# Replacements at the interface of a minibinder and ArsD

Target, the arsenical resistance operon transcriptional repressor ArsD from Bacteroidales: MTQKITVFELGGCCATSLMNPEVQNEQEKINQYALVLKDKGIDLMRVNVAMKPSMLLQIPGMNEYLDTNGMNTFPITVLDGKIVKDKSYPTKVEISQWSGIEL

Starting minibinder, 88 residues: SEEEELEEVEREVRRRVGPDVPITPSMMEYAYIAYFYFRAIAKGNSEEYSKYAKELEEILEKASEEELKIYEKIFLIVKDFFPEREEN

Computed backbone of the complex, before any changes:
Amino acid sequence: MTQKITVFELGGCCATSLMNPEVQNEQEKINQYALVLKDKGIDLMRVNVAMKPSMLLQIPGMNEYLDTNGMNTFPITVLDGKIVKDKSYPTKVEISQWSGIEL
Amino acid sequence: SEEEELEEVEREVRRRVGPDVPITPSMMEYAYIAYFYFRAIAKGNSEEYSKYAKELEEILEKASEEELKIYEKIFLIVKDFFPEREEN
């Protein structure tokens, strides 16, 4: 069974304008986990909303979620079309639990 | 007013993108649409920001790889006009 995990970011693909090394570290961790999960047939990706603003809106319930919670919700993690986390990057443990793959 | 805010968006884009970078009419159009996109999100108007999201992507589809870097910078500049909500 293939799972898809998408982490939506509000900008920052080429350089985080926040200049936050903690954010850069989290992004690199996600990139590393994605390589491992790809070997297992699981798609983990980061989506830059600045480049693909319409992809965010394809997630069921996202419109209502943003209406309710505003823009201070990013990064938003979506597992197989369902919002499962906001306001921080998913951790190694969370991704392992969601995917069933030990990272 | 809306027109005054768009003038401020234009000034800030020109300032932050820099004098070295030629800002095309499409880049300024992108900035204005991004303003409306973020305003629609801040108002909770999902139909409106879906429309603006499509318009933004139509501009990006025509952009060169170098122009995309400028568009991303513009997106983030315009986002700063809409500060985060207060903590609940």

The site centred on the target stretch from N48 to L57, where a loop ran into a helix. It was flanked by the target's L10–C13 loop and by its N63, L66, D67, M71 and N72. The binder met this surface mainly with helices 2, 3 and 4.

Every structure and every effect on binding was predicted by computation, not measured. Each step made one or two replacements in the incumbent, the best design up to that point.

## The target's M71 region and loop around A50

Step 1. R85L weakened predicted binding to the target. In the binder's terminal loop, R85 had only grazed target D67, T68 and G70. Leucine rested against target M71 and made a backbone-to-backbone hydrogen bond with it. These added contacts did not explain the loss, though removing a positive charge near D67 may have mattered. R85 stayed.

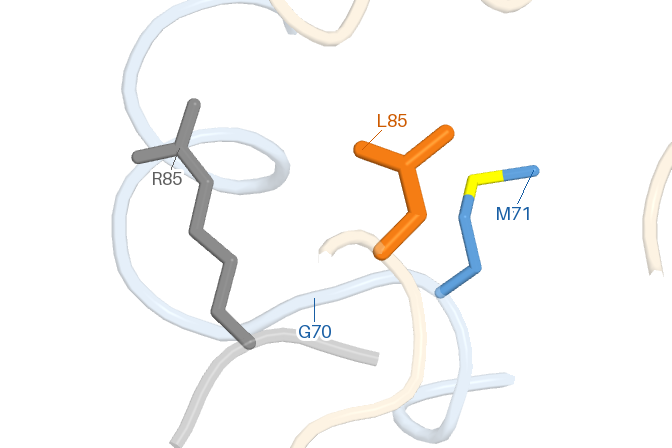
R85L near target G70 and M71, with the old binder laid onto the new pose, the old side chain gray, the new one orange and target residues blue. Throughout, dashed lines are the polar contacts of just the one model drawn; the description keeps to bonds found in a majority of the models.

Step 2. Y30F was evaluated, and the result was a tighter predicted binder than the incumbent. On binder helix 2, tyrosine had hydrogen-bonded to the backbone of target A50, whereas phenylalanine, lacking the hydroxyl, hardly reached that residue. The bond may not have repaid the cost of stripping water from the hydroxyl. Y30F was carried forward.

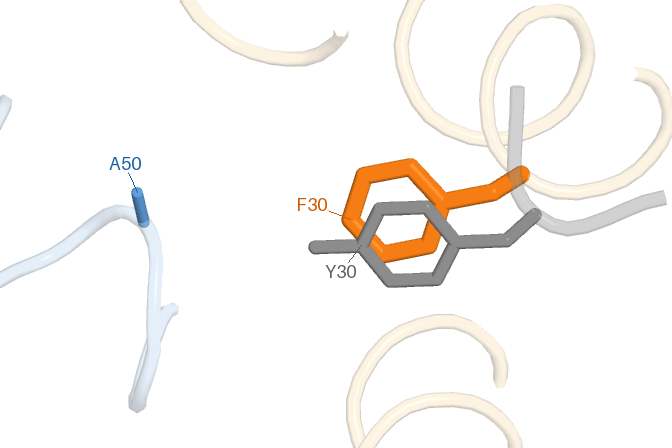
Y30F beside target A50.

Step 3. Change: L68F with F75H. Effect on the binder's modelled hold: far looser. On binder helix 4, L68 had lain against target M51, and F75 against target V49 and A50. The variant could not be placed reliably on the target. Crowding at M51 or a more polar ring on a nonpolar patch could have been responsible, but the two were not separated. Neither replacement was kept.

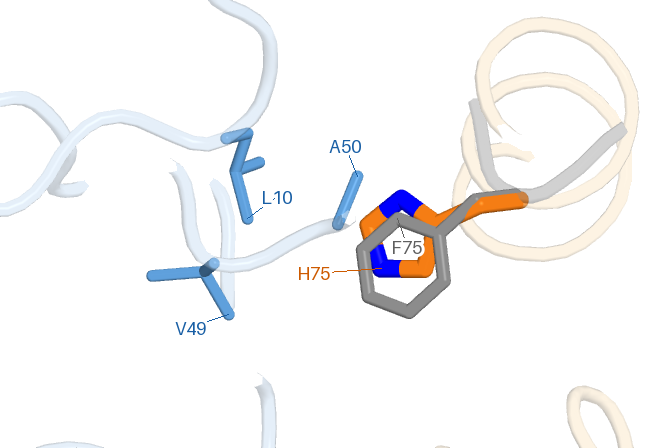
F75H laid onto the earlier design's pose, with target L10, V49 and A50.

Step 4. The R85K variant was predicted to bind about as strongly. In the incumbent, binder R85 now leaned on target D67, forming a salt bridge and a hydrogen bond to its backbone. Lysine preserved both polar links, suggesting that either cation could serve. Binder K69 lost contact with target C14, and binder K79 with target M71 and N72, at no evident net cost. Arginine was retained.

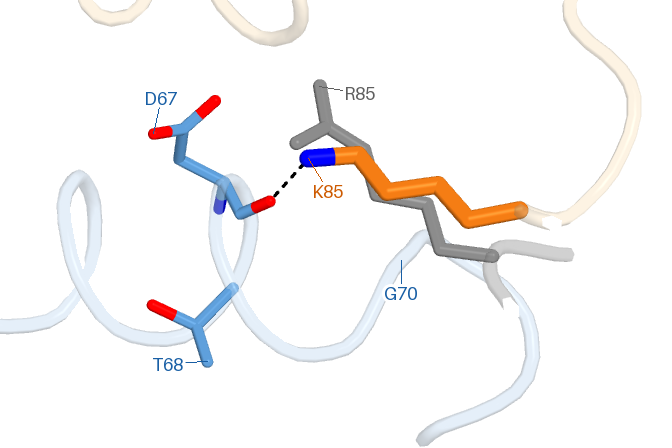
R85K with target D67, T68 and G70.

## The surface around target L57, N63 and L66

Step 5. Introduced into the incumbent, I41F produced a loss in computed binding. From binder helix 2, isoleucine had touched target L66 and M71. Phenylalanine kept L66 but exchanged M71 for target N63, a polar partner that probably suited a hydrophobic side chain less well. I41 remained.

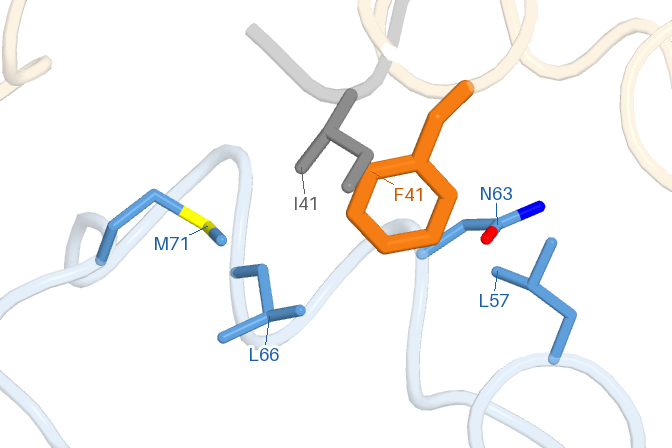
I41F among target L57, N63, L66 and M71.

Step 6. The variant with I41E and L76V showed much poorer predicted binding. Binder I41 had sat against target L66 and M71, and binder L76 against target L10; no dependable arrangement emerged for the new complex. A charge on a hydrophobic patch and a shorter reach toward L10 were both plausible costs. The pair was discarded.

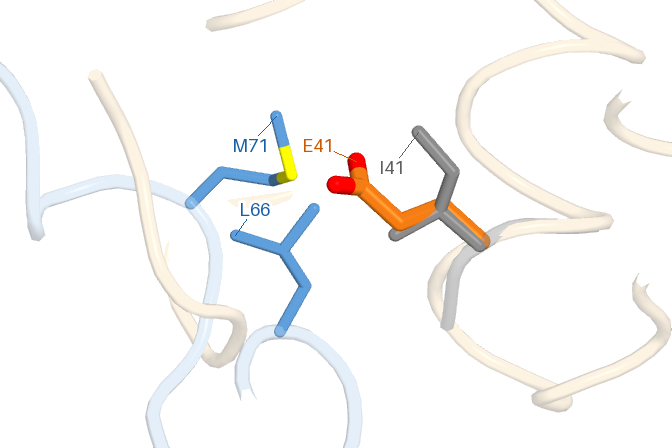
I41E superposed on the earlier design's pose, with target L66 and M71.

Step 7. Y49R weakened modelled binding. On binder helix 3, tyrosine had contacted target L57 and N63 and hydrogen-bonded to N63. Arginine did the same, adding a bond to the N63 backbone and a salt bridge to target D67, while binder S46 also met N63. However, binder Y37 lost its hydrogen bond to the backbone of target P53, and binder I41 and K69 parted from target L66 and C14, respectively. Those losses may have outweighed the new polar links. The incumbent stood.

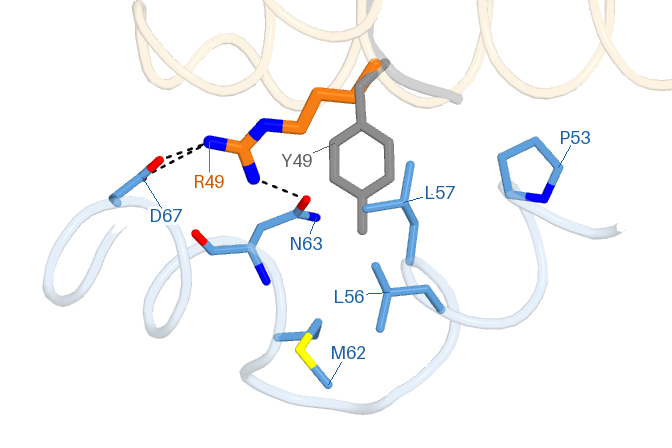
Y49R with target P53, L57, N63 and D67.

Step 8. The replacement under evaluation was Y49A, and it gave a tighter predicted binder than the incumbent. Alanine gave up the contacts with target N63 and only brushed target L57. As with arginine, binder S46 met N63 and binder K69 left target C14, but this time the contacts of binder Y37 and I41 survived. A small side chain perhaps let helix 3 settle without disturbing helix 2. Y49A joined Y30F in the incumbent.

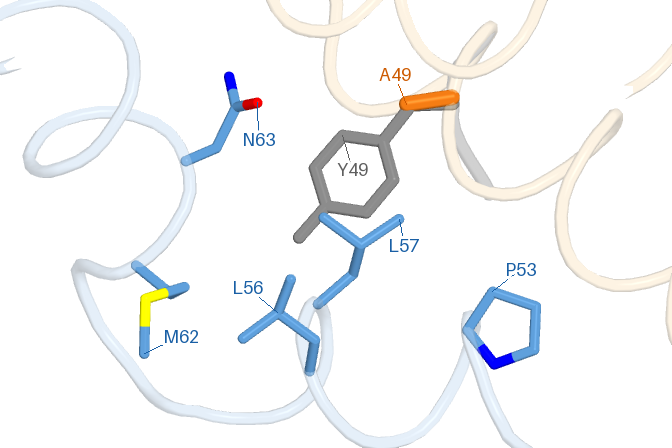
Y49A with target P53, L57 and N63.

## The target loops facing binder helix 4

Step 9. Change: K79Y. Effect on the predicted hold: neither clearly tighter nor looser. Binder K79 had rested on target L10. Tyrosine maintained that contact, reached target M71 and hydrogen-bonded to its backbone. The extra contacts brought no evident benefit, and the replacement was not adopted.

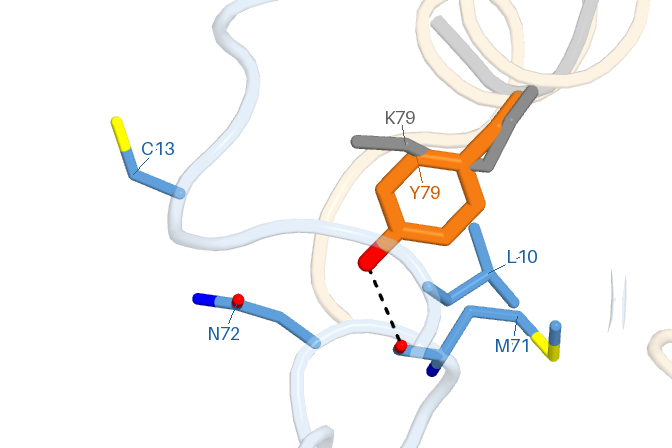
K79Y with target L10, C13, M71 and N72.

Step 10. The variant carrying S46A and L68A was expected to bind about as strongly as the incumbent. Binder A46 touched target N63 as serine had, suggesting that the hydroxyl was dispensable. Binder A68 largely lost leucine's contact with target M51, while binder E72 shifted its packing away from target G11 and onto M51, possibly compensating. Neither replacement was carried forward.

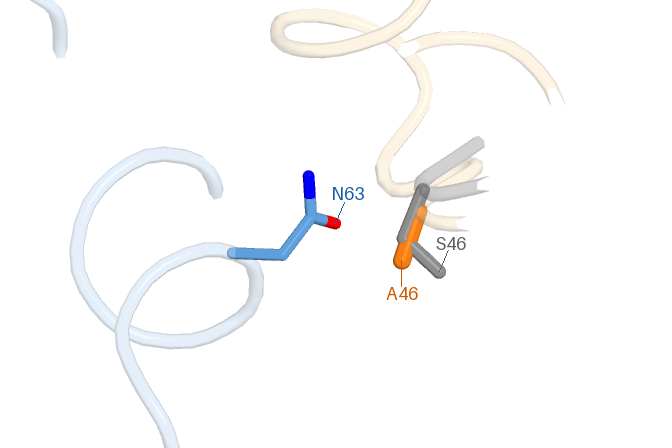
S46A beside target N63.

Step 11. Placed in the incumbent, E72K produced a large loss in predicted binding. Binder E72 had nestled against target G11 and A50, hydrogen-bonding to target N48 and the backbone of target G12. Lysine merely lay against target M51. A carboxylate can accept hydrogen bonds from amide NH groups and lysine's ammonium cannot, which probably accounted for the drop. E72 stayed.

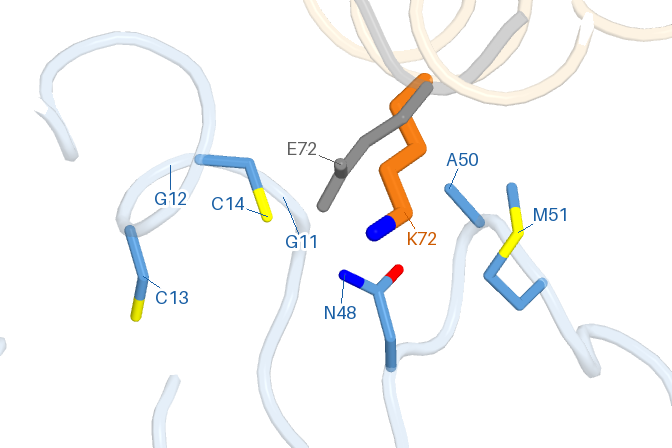
E72K with target G11, G12, N48, A50 and M51.

## The target helix at S54 and the M71 flank

Step 12. The E57L variant showed far poorer computed binding. On binder helix 3, E57 had fitted against target K52, P53 and S54, bonding to both the side chain and backbone of S54. The variant's position on the target was uncertain. An acid suits the exposed NH groups at the start of a helix, and leucine probably left this site without a hydrogen-bond partner. Glutamate was retained.

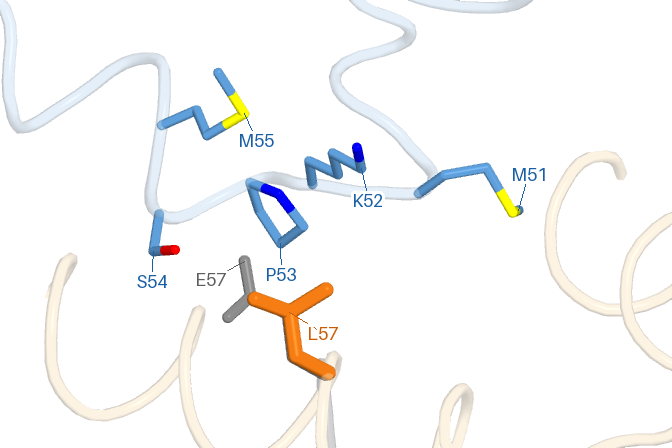
E57L laid onto the earlier design's pose, with target K52, P53 and S54.

Step 13. S50K together with K79V strengthened predicted binding. Binder S50 had scarcely reached target L57, whereas lysine lay against it, presumably using its long aliphatic stem. At binder position 79, valine traded target L10 for target M71. Either change could have improved nonpolar packing, and neither was tested alone. Both entered the incumbent.

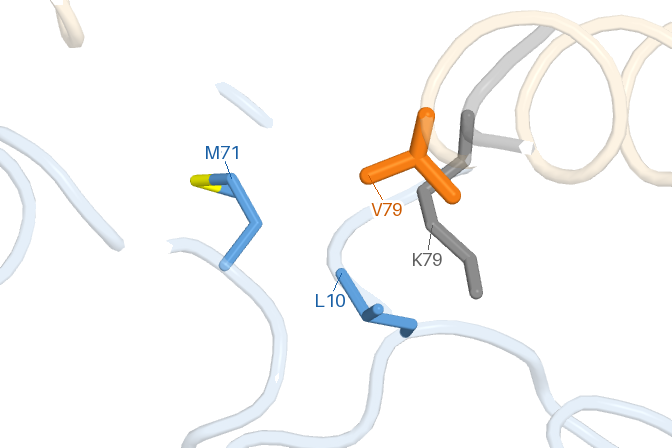
K79V with target L10 and M71.

Step 14. A40G and E57D were evaluated together, and the resulting binder was modelled as about as tight as the incumbent. Binder A40 had made no consistent target contact, and glycine only skimmed target N63. Binder D57 kept a hydrogen bond to target S54 but lost glutamate's backbone bond and its packing against target P53 and S54. Binder L60 gained contact with P53, perhaps offsetting the shorter acid. The incumbent was unchanged.

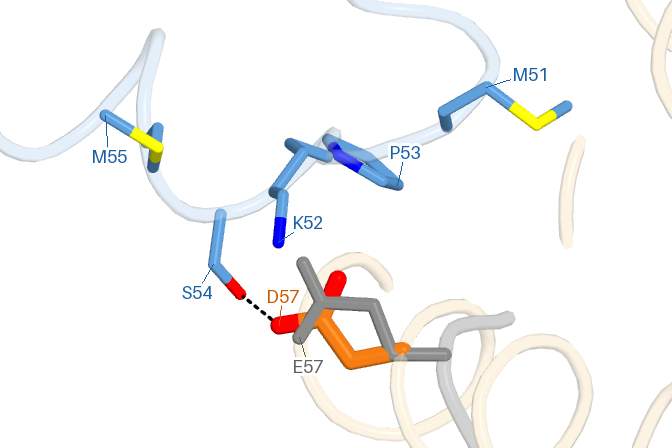
E57D with target M51 through M55.

Step 15. Change: I41A with E57D. Effect on the computed hold: far looser. Binder I41 had by now packed against target L57 and L66, with a backbone hydrogen bond to target N63. Alanine made only glancing contact with target N63, L66, D67 and M71. Binder D57 and L60 behaved as in the previous step, so lost hydrophobic bulk at position 41 was the likelier cause, although I41A was not tried alone. Both replacements were dropped.

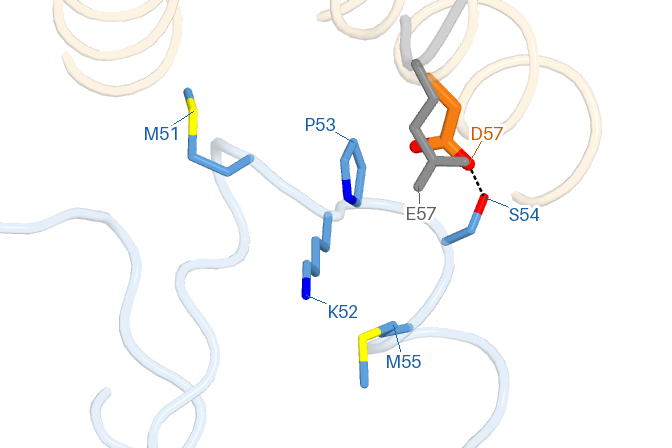
E57D in the variant also carrying I41A, with target M51 through M55.

Step 16. The F38N variant was predicted to bind less strongly. On binder helix 2, F38 had pressed against target M71, which asparagine barely reached. Aromatic rings pair well with methionine, and the small polar amide probably could not replace that surface. F38 was kept.

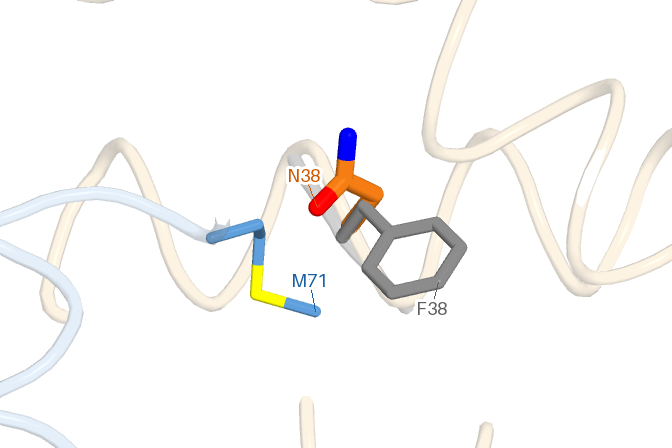
F38N beside target M71.

## The whole interface

The best design came from step 13 and carried Y30F, Y49A, S50K and K79V. Its predicted binding was far better than that of the starting design, and its interface was modelled with confidence.

Final sequence: SEEEELEEVEREVRRRVGPDVPITPSMMEFAYIAYFYFRAIAKGNSEEAKKYAKELEEILEKASEEELKIYEKIFLIVVDFFPEREEN

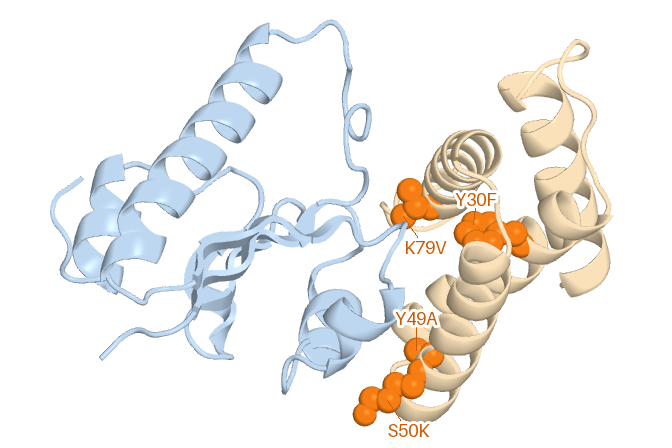
The final complex, with the target pale blue, the binder pale orange and side chains that differ from the start as orange spheres.

The predictions favored two acidic anchors on the binder: E72 at target G12 and N48, and E57 at target S54, where aspartate was tolerated alongside A40G. Around them they favored hydrophobic packing, with binder I41 on target L57 and L66, and binder F38 on target M71. Binder F75 on target V49 and A50, and binder L76 on target L10, appeared worth keeping, though each was changed only in a pair. Binder Y37, A53 and L56 covered target P53 but were never varied.

The predictions also preferred phenylalanine to tyrosine at binder position 30, a small residue at 49, and K50 combined with V79. They disfavored lysine at 72, leucine at 57 or 85, arginine at 49, asparagine at 38, and every variant that replaced I41. Added hydrogen bonds or salt bridges alone were a poor guide to predicted affinity.